Researcher: The target is the FAD assembly factor SdhE from Gammaproteobacteria: MEPDSRTRWRCRRGMLENDWLLGQFLAQGYAQLDQEGRDAFERLLDYPDNVLLDVVMGRQTTVDDGIARLVPAIRAAAQAAPAP

The starting antibody Fv, numbered sequentially along each chain, is: VH: QVQLQQSGPRLVRPSQTLSLTCAISGDSVNAEGVAWSWIRQSPSRGLEWLGRTDYRSTWYNDYAVSVKSRITVNPDTSRNQFTLQLNSVTPEDTALYYCARLNADDDAFSIWGQGTLVTVSS VL: QSALTQPASVSGSPGQSITISCTGTSSDGGIYFPVSWYQQHPDKAPKVLLYEDSERPSGVSSRFSGSKSGNTASLTISGLQAEDQADYHCSSYAIILGYVFGGGTKLTVL

Backbone model:
Amino acid sequence: MEPDSRTRWRCRRGMLENDWLLGQFLAQGYAQLDQEGRDAFERLLDYPDNVLLDVVMGRQTTVDDGIARLVPAIRAAAQAAPAP
Amino acid sequence: QVQLQQSGPRLVRPSQTLSLTCAISGDSVNAEGVAWSWIRQSPSRGLEWLGRTDYRSTWYNDYAVSVKSRITVNPDTSRNQFTLQLNSVTPEDTALYYCARLNADDDAFSIWGQGTLVTVSS
Amino acid sequence: QSALTQPASVSGSPGQSITISCTGTSSDGGIYFPVSWYQQHPDKAPKVLLYEDSERPSGVSSRFSGSKSGNTASLTISGLQAEDQADYHCSSYAIILGYVFGGGTKLTVL
């Protein structure tokens, strides 16, 4: 299921690292999510930018198991993308 | 009905700061689900998005890479307006400047201000 | 060079159909994401014609339609009228660049 415009808008945060990570995941991995994955993704977007980055990069753990399961897919999408 | 009214000087000296204001009626600058944006237009570069501010439990800002080092977009909830500050201007910043409202539900600039032609010259 | 490429000009006669293309460049081009289209008459601010590739806002004539295939979006104007003479801009989002606009297309109605 493709992301809606509101989800795309929430991924645009004005921080280069997070915008890259989230934008690449929208383009490359989001469509593969089930509803639980999409709900967890919306909860990830509620995190402040520094926490979001640290969780995705593995510098901080999250107590949210749904978010934790997303992290590898988010990183994989960013690593597979060509450099800007 | 939402309307955007621009104000600010039309002539700015090189190396100074360009400052423009966009007053909002019919909506609040801290309304959720909208972004308040600046877009400029010149014959050589066409339409060019510069940046935005938006409120999602806290204030977010996003700026075009080409101006990111020089730009600030600030909301003002007490006056219900938002401003553009562009530092260290050169004649290449001469353009018609628009403020615009972007709705998150359609990701489009559906409401525009009237435009302000700003000339950067000695 | 713009991340979205449009022809500089197109022309048509009243009653004809015309199509304006908008093509993204490499990964910086931004056509990963939905395209919007704007009409701009001289000395006026742009007006949104289409969003989400093909959706029309209330008040926009059904003569305006849009599509996207691969890396190219298209605006089609059917039943061309004199008031359609204007500049037309496409826009999309590019992850690093932010919102981007095509260079614009001047439509002349002959």
């Amino acid at each position: 299921m493709e992301p809606d415009s509101r989800t795309r808008w929430r991924c645009r945060r004005g921080m280069l690292e997070n915008d890259w990570l989230l934008g690449q995941f929208l383009a490359q991995g989001y469509a593969q999510l089930d509803q639980e994955g999409r709900d967890a993704f919306e909860r990830l977007l509620d995190y402040p930018d520094n926490v979001l980055l640290d969780v995705v990069m593995g510098r901080q753990t999250t107590v949210d198991d749904g978010i934790a399961r997303l992290v590898p897919a988010i990183r994989a999408a960013a690593q597979a993308a060509p450099a800007p | 009905q939402v309307q955007l009214q621009q104000s600010g000087p039309r002539l700015v000296r090189p190396s100074q700061t360009l400052s423009l204001t966009c007053a909002i009626s019919g909506d609040s600058v801290n309304a959720e689900g909208v972004a308040w944006s600046w877009i400029r237009q010149s014959p050589s570069r066409g339409l060019e998005w510069l940046g935005r501010t938006d409120y999602r439990s806290t204030w977010y800002n996003d700026y075009a890479v080409s101006v990111k080092s020089r730009i600030t977009v600030n909301p003002d909830t007490s006056r219900n307006q938002f401003t553009l500050q562009l530092n260290s201007v050169t004649p290449e910043d001469t353009a018609l400047y628009y403020c615009a409202r972007l709705n998150a539900d359609d990701d489009a600039f559906s409401i525009w201000g009237q435009g302000t032609l700003v000339t950067v010259s000695s | 060079q713009s991340a979205l490429t449009q022809p500089a000009s197109v022309s048509g006669s009243p009653g004809q159909s015309i199509t304006i293309s908008c093509t993204g460049t490499s990964s910086d081009g931004g056509i990963y994401f939905p395209v919007s289209w704007y009409q701009q008459h001289p000395d006026k601010a742009p007006k949104v014609l289409l969003y989400e590739d093909s959706e029309r806002p209330s008040g926009v004539s059904s003569r305006f339609s849009g599509s996207k295939s691969g890396n190219t979006a298209s605006l089609t104007i059917s039943g061309l009228q004199a008031e359609d003479q204007a500049d037309y801009h496409c826009s999309s989002y590019a992850i690093i660049l932010g919102y981007v606009f095509g260079g614009g297309t001047k439509l002349t109605v002959l």

Modeller: Every structure and every effect on binding here is a prediction model's judgement of the interface, computed rather than measured.

Researcher: The first step is heavy Tyr60→Arg + light Tyr93→Asp. These tyrosines, in CDR-H2 and CDR-L3, rest against target Arg13 and Arg12 respectively. What happens?

Modeller: The pair is predicted to be advantageous and becomes the running best. Heavy Arg60 forms a salt bridge with target Asp49 and hydrogen-bonds to the backbone of target Arg13, despite their like charges. Light Asp93 pairs with target Arg12, which loses its bonds to heavy Asp107 and light Tyr99. The new charge pairing probably helps, though either swap could be responsible.

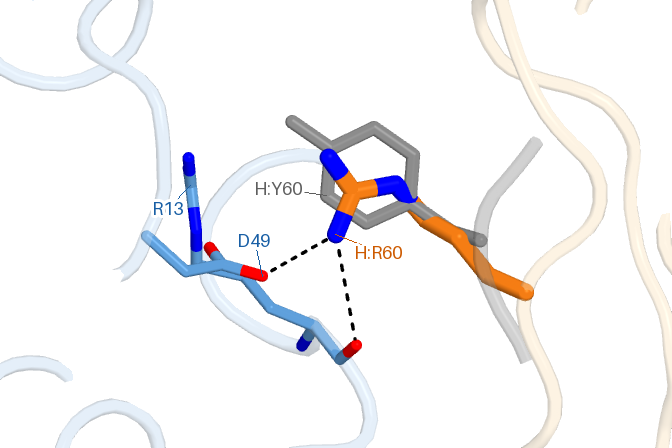
Heavy Tyr60→Arg beside target Arg13 and Asp49, with the old side chain gray, the new one orange and target residues blue. Each close-up shows one of several predicted models, with close polar atoms joined by dashes; the text goes by what most predictions agree on, which may be fewer bonds.

Researcher: Next is heavy Ser110→Asp + light Tyr32→Met. The CDR-H3 serine has no lasting target contact, while the CDR-L1 tyrosine touches target Ala27.

Modeller: This is also predicted to be advantageous, and both swaps carry forward. Light Met32 still meets target Ala27, and heavy Asp110 finds no steady partner, but the backbone of heavy Asp105 gains a hydrogen bond to target Ser5. The benefit may be indirect, through how CDR-H3 settles.

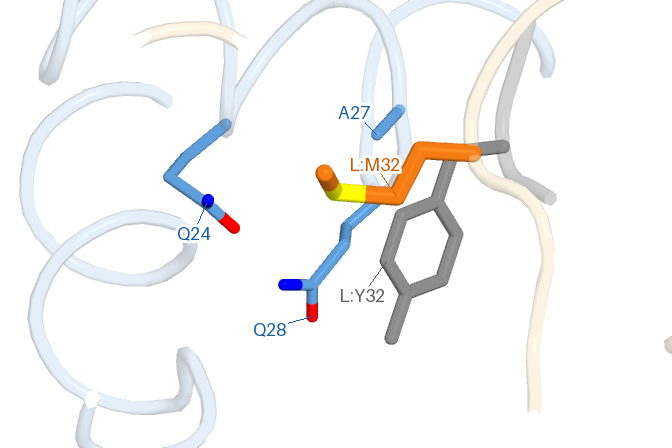
Light Tyr32→Met near target Gln24, Ala27 and Gln28.

Researcher: What about heavy Arg56→Ile + light Ile96→Leu? The CDR-H2 arginine lies against target Trp9 and hydrogen-bonds to the target backbone at Trp9 and Arg12. The CDR-L3 isoleucine touches target Leu16 and Trp20.

Modeller: That is predicted to be severely damaging, so the running best stands. Light Leu96 keeps those neighbours and adds target Pro84. Heavy Ile56 still touches target Trp9, but its hydrocarbon side chain cannot donate hydrogen bonds, which is the likelier cost.

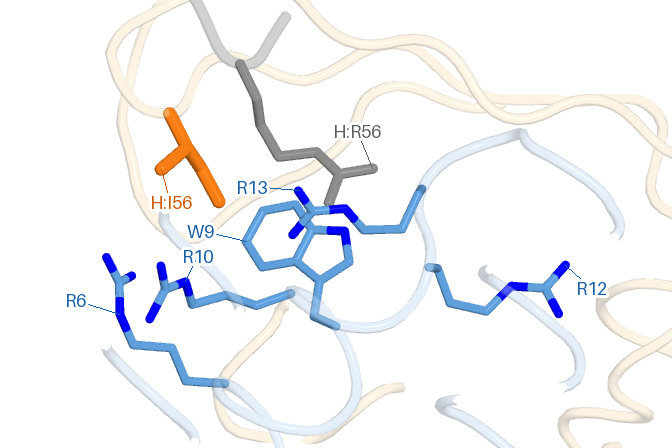
Heavy Arg56→Ile with target Trp9, Arg10 and Arg12.

Researcher: And heavy Arg56→Gln + light Ile95→Leu? Besides that same arginine, this changes a CDR-L3 isoleucine that sits against Trp20, Gly23 and Gln24 on a target helix.

Modeller: The prediction is strongly damaging, and neither swap stays. Heavy Gln56 only grazes target Trp9, without the backbone bonds, and light Leu95 loses target Trp20 and Gln24. Shorter reach at one site and altered branching at the other may both contribute.

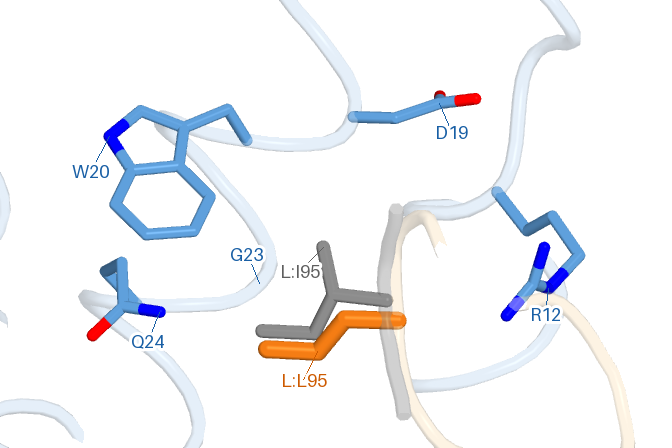
Light Ile95→Leu with target Trp20, Gly23 and Gln24.

Researcher: How does heavy Asp54→Trp + light Ala94→Ile fare? The CDR-H2 aspartate contacts target Trp9, and the CDR-L3 alanine just brushes target Arg12.

Modeller: It is predicted to be tolerated, about level with the running best, which stays. Heavy Trp54 spreads across target Trp9, Arg12 and Arg13, while light Ile94 remains peripheral. Losses elsewhere, including the salt bridge from heavy Glu32 to target Arg6, may offset the added surface.

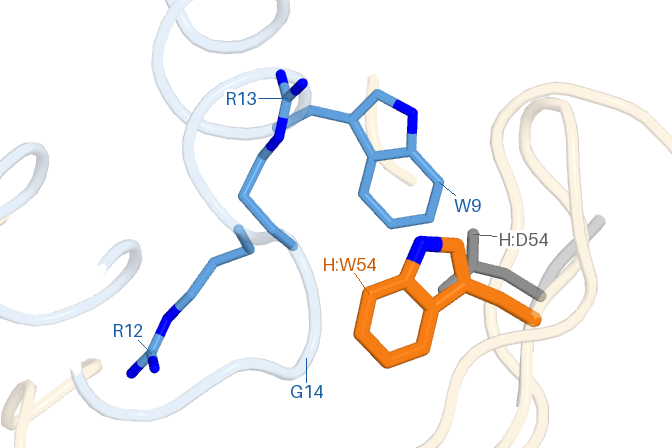
Heavy Asp54→Trp among target Trp9, Arg12 and Arg13.

Researcher: Then comes light Asp28→Asn + light Gly98→Ile. The CDR-L1 aspartate has no stable target partner, and the CDR-L3 glycine hardly reaches target Arg12.

Modeller: Together they are predicted to be very damaging and are dropped. Light Ile98 now presses against target Arg12, while heavy Asp62 loses its salt bridge to that arginine and light Tyr99 loses its packing there. Replacing glycine may crowd the site or strain the loop.

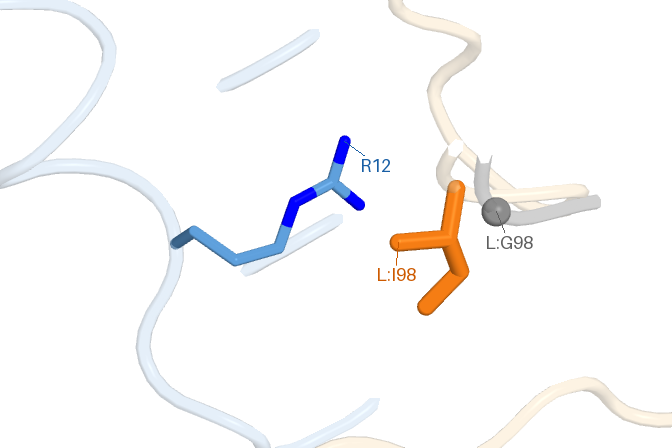
Light Gly98→Ile next to target Arg12.

Researcher: What of light Asp93→Tyr + light Ile95→Phe? The aspartate pairs with target Arg12. The isoleucine bonds to that arginine through its backbone and lies along the target helix.

Modeller: This step is predicted to be damaging and is not kept. Light Tyr93 rests on target Arg12, which regains heavy Asp107 and light Tyr99 as polar partners. Light Phe95 keeps the helix contacts but loses the backbone bond. Its ring may fit less comfortably, though this step cannot separate the swaps.

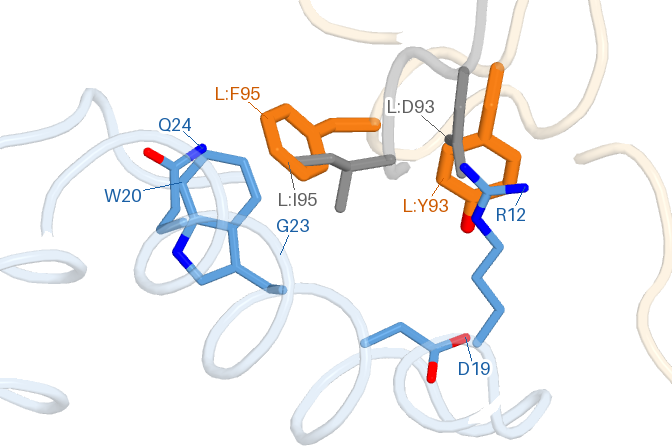
Light Asp93→Tyr + light Ile95→Phe with target Arg12, Trp20, Gly23 and Gln24.

Researcher: Consider heavy Arg52→Trp + light Asp93→Glu. The CDR-H2 arginine touches target Trp9 and Arg12, and the aspartate bridges to the latter.

Modeller: The running best holds, as this pair is predicted to be damaging. Light Glu93 preserves the salt bridge. Heavy Trp52 contacts target Trp9 but not Arg12, and heavy Ala35 loses touch with target Trp9. A bulky ring could disturb this packing, although the longer acid may matter too.

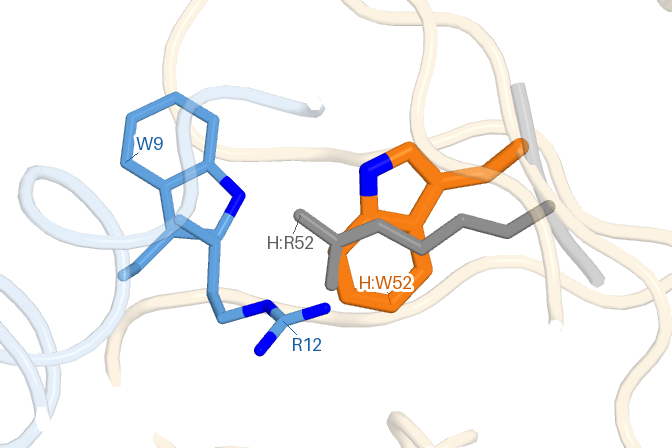
Heavy Arg52→Trp beside target Trp9 and Arg12.

Researcher: What follows from heavy Arg56→Asn + heavy Asp105→Trp? The arginine holds the target backbone, while the CDR-H3 aspartate bonds to target Ser5 and pairs with target Arg6.

Modeller: They are predicted to be severely damaging and are discarded. The variant has no reliably modelled position on the target, so its contacts cannot be described. Removing polar anchors from separate loops at once is a plausible cause.

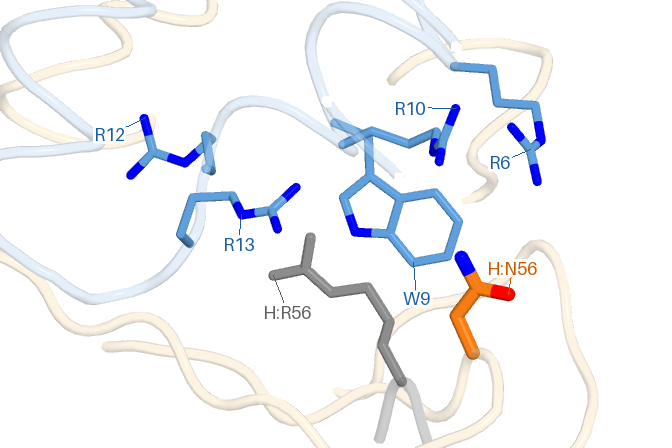
Heavy Arg56→Asn with target Arg6, Trp9 and Arg12.

Researcher: And heavy Glu32→Asp + heavy Arg60→Met? The CDR-H1 glutamate pairs with target Arg6, and the arginine engages target Asp49 and the backbone of target Arg13.

Modeller: A damaging effect is predicted, so neither is adopted. Heavy Asp32 retains its salt bridge, but heavy Met60 merely leans on target Arg13. That suggests a long neutral side chain cannot replace arginine's polar interactions here.

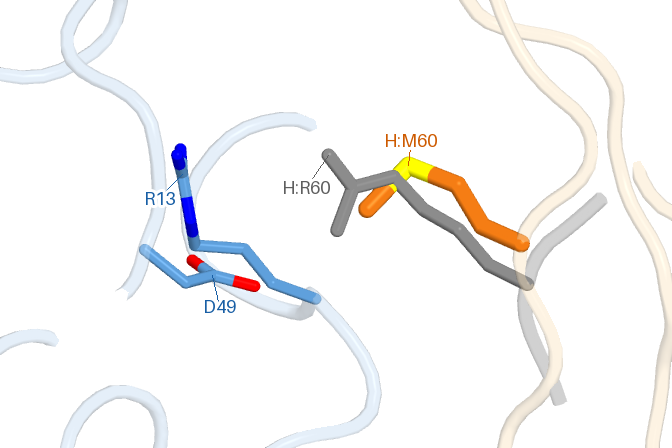
Heavy Arg60→Met near target Arg13 and Asp49.

Researcher: Now take heavy Glu32→Gln + heavy Asp54→Ser, where the original acids meet target Arg6 and Trp9 respectively.

Modeller: This is predicted to be highly damaging and is set aside. Heavy Gln32 has no persistent target contact, while heavy Ser54 still touches target Trp9. Removing both negative charges beside an arginine-rich stretch of the target probably costs attraction.

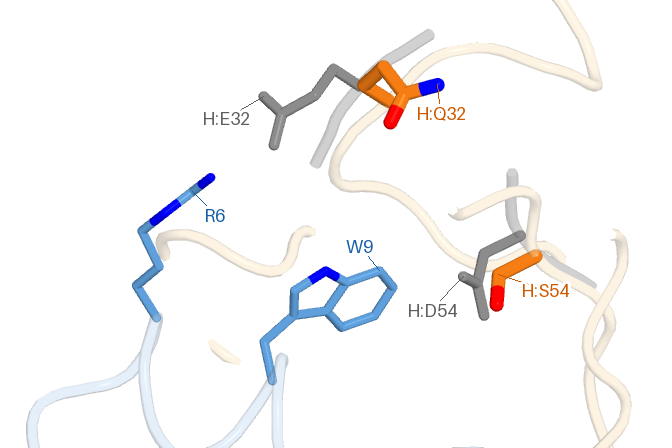
Heavy Glu32→Gln + heavy Asp54→Ser with target Arg6 and Trp9.

Researcher: What about heavy Asn30→Ser + heavy Arg60→Tyr? The CDR-H1 asparagine makes no regular target contact, and the arginine spans target Arg13 and Asp49.

Modeller: The combination is predicted to be damaging, leaving the running best unchanged. Heavy Ser30 stays unengaged, and heavy Tyr60 lies against target Arg13 without the hydrogen bond or salt bridge. As with methionine, those missing interactions are the likely reason.

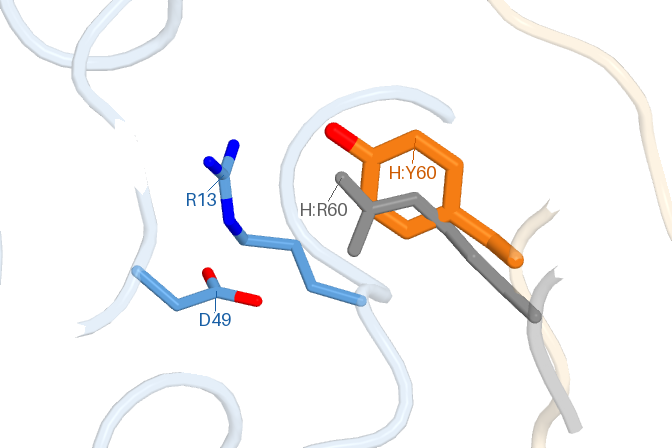
Heavy Arg60→Tyr beside target Arg13 and Asp49.

Researcher: Next is heavy Arg56→Asp + light Ile95→Arg, changing the residues that rest on target Trp9 and Trp20 respectively.

Modeller: These swaps are predicted to be strongly damaging and go no further. Heavy Asp56 loses steady contact with the target. Light Arg95 bonds to the backbone of target Cys11, but gives up target Trp20 and Gln24 and brings positive charge near target Arg12. Lost anchoring and repulsion could both contribute.

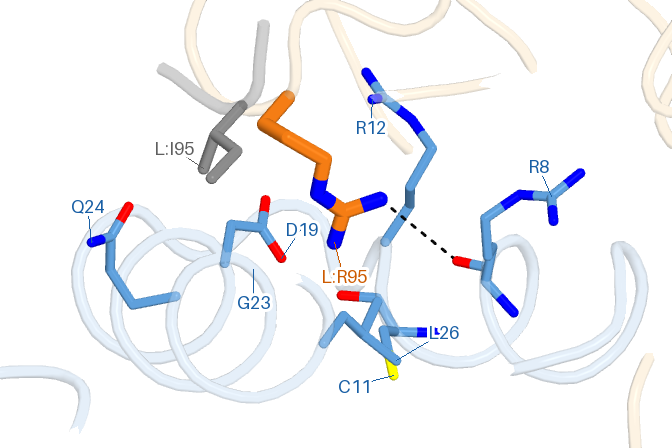
Light Ile95→Arg with target Cys11, Arg12 and Gly23.

Researcher: How about light Asp93→Tyr + light Ile96→Leu? The aspartate bridges to target Arg12, and the isoleucine contacts target Leu16 and Trp20.

Modeller: This pair is predicted to be advantageous and becomes the running best. Light Leu96 additionally reaches target Pro84. Light Tyr93 lies against target Arg12, which recovers its salt bridge with heavy Asp107 and hydrogen bond with light Tyr99, perhaps compensating for the removed acid. Both swaps also appear in earlier steps predicted to be damaging, which points suspicion at their partners there, heavy Ile56 and light Phe95.

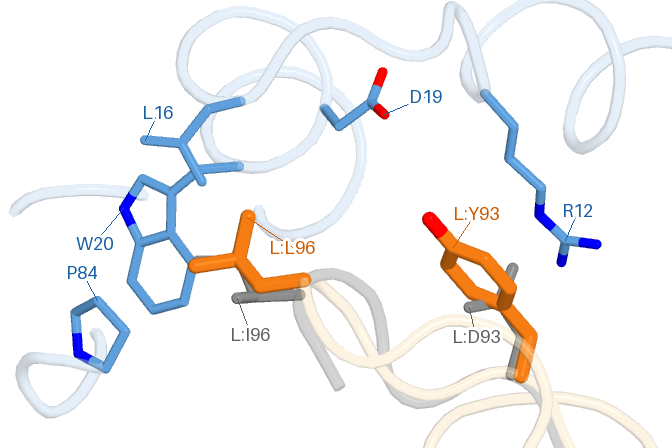
Light Asp93→Tyr + light Ile96→Leu with target Arg12, Leu16, Trp20 and Pro84.

Researcher: From there, what does heavy Asp54→Asn + light Tyr99→Arg do? The aspartate touches target Trp9, and the CDR-L3 tyrosine hydrogen-bonds to target Arg12.

Modeller: It is predicted to be severely damaging and is rejected. No dependable arrangement of the complex emerges, so contacts offer no explanation. One possibility is repulsion between the new arginine and target Arg12.

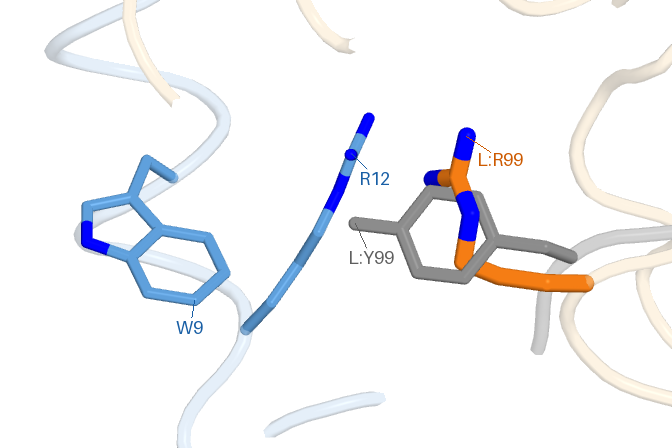
Light Tyr99→Arg, overlaid on the earlier design's pose, with target Trp9 and Arg12.

Researcher: And heavy Asn61→His + light Pro34→Trp? The CDR-H2 asparagine skims target Gly14, while the CDR-L1 proline sits against target Arg8.

Modeller: Here the prediction is damaging, so both are left out. Each new residue keeps its predecessor's contact, but neighbouring light Phe33 loses target Arg8 and Leu26. Exchanging rigid proline for a large aromatic may reshape CDR-L1.

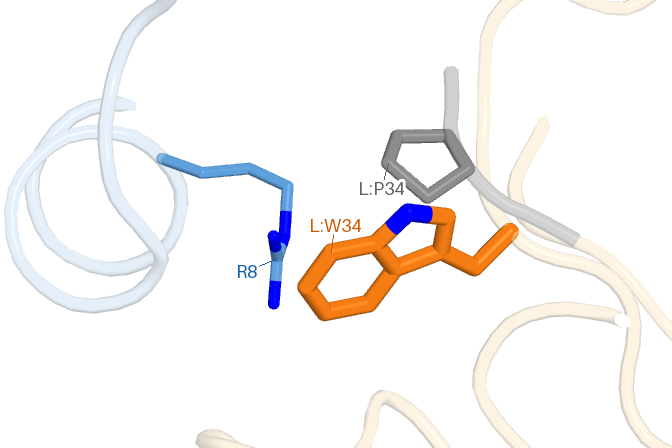
Light Pro34→Trp next to target Arg8.

Researcher: What happens with heavy Arg60→Lys + heavy Asp107→Thr? The arginine engages target Arg13 and Asp49, and the CDR-H3 aspartate bridges to target Arg8 and Arg12.

Modeller: The result is predicted to be very damaging, and the running best remains. The variant's placement is too uncertain to read contacts from. Lysine keeps its site's charge whereas threonine does not, so the lost acid is a reasonable suspect, though it is not isolated.

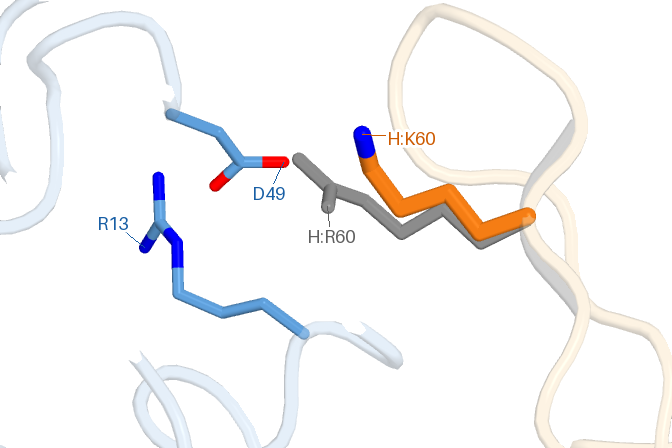
Heavy Arg60→Lys, superimposed on the earlier design's pose, with target Arg13 and Asp49.

Researcher: What about heavy Arg56→Asn + light Pro34→Leu? The arginine bonds to the target backbone at Trp9 and Arg12, and the proline meets target Arg8.

Modeller: This is predicted to be strongly damaging and is not carried forward. Heavy Asn56 only brushes target Trp9 and Arg10, and light Leu34 scarcely reaches target Arg8. Heavy Arg60 also loses its target bonds, suggesting a wider loosening of CDR-H2.

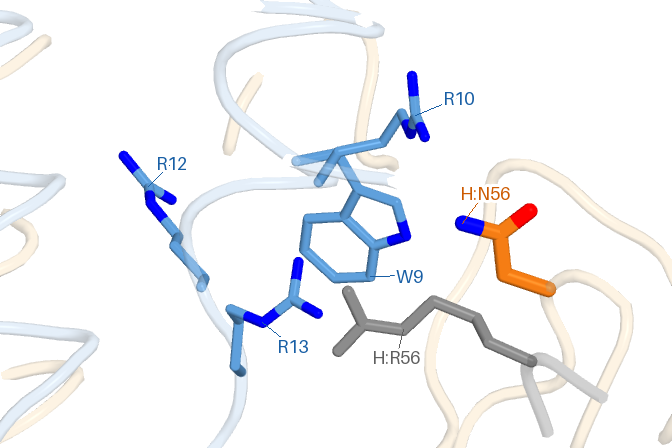
Heavy Arg56→Asn among target Trp9, Arg10, Arg12 and Arg13.

Researcher: Which design ranks highest overall?

Modeller: The one that differs from the start by heavy Tyr60→Arg + heavy Ser110→Asp + light Tyr32→Met + light Ile96→Leu. Together these are predicted to be strongly advantageous, with a confidently modelled interface. Its sequence is: VH: QVQLQQSGPRLVRPSQTLSLTCAISGDSVNAEGVAWSWIRQSPSRGLEWLGRTDYRSTWRNDYAVSVKSRITVNPDTSRNQFTLQLNSVTPEDTALYYCARLNADDDAFDIWGQGTLVTVSS VL: QSALTQPASVSGSPGQSITISCTGTSSDGGIMFPVSWYQQHPDKAPKVLLYEDSERPSGVSSRFSGSKSGNTASLTISGLQAEDQADYHCSSYAILLGYVFGGGTKLTVL

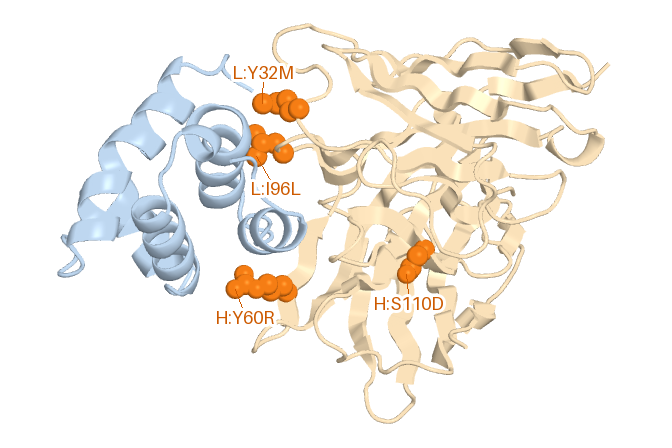
The whole final complex, with the target pale blue, the binder pale orange and side chains that differ from the start as orange spheres.

Researcher: What does this target want from a binder?

Modeller: The predictions favor arginines at heavy 56 and 60, long hydrogen-bond donors that reach the target backbone around Trp9, Arg12 and Arg13, with heavy 60 also pairing with target Asp49. They favor acids facing the side chains of target Arg8 and Arg12, supplied by heavy Asp107 and light Glu52, with light Tyr93 and Tyr99 flanking target Arg12. Against the target's helices they favor nonpolar residues of the right shape: light Ile95 and Leu96 by target Trp20, and light Phe33 and Pro34 by target Arg8.

Since the swaps come in pairs, these preferences are inferences. Bulk appears tolerated at heavy 54 and light 94. The predictions argue against shortening heavy 56, stripping acids from the interface, enlarging light Gly98 or Pro34, and adding positive charge to CDR-L3 beside target Arg12.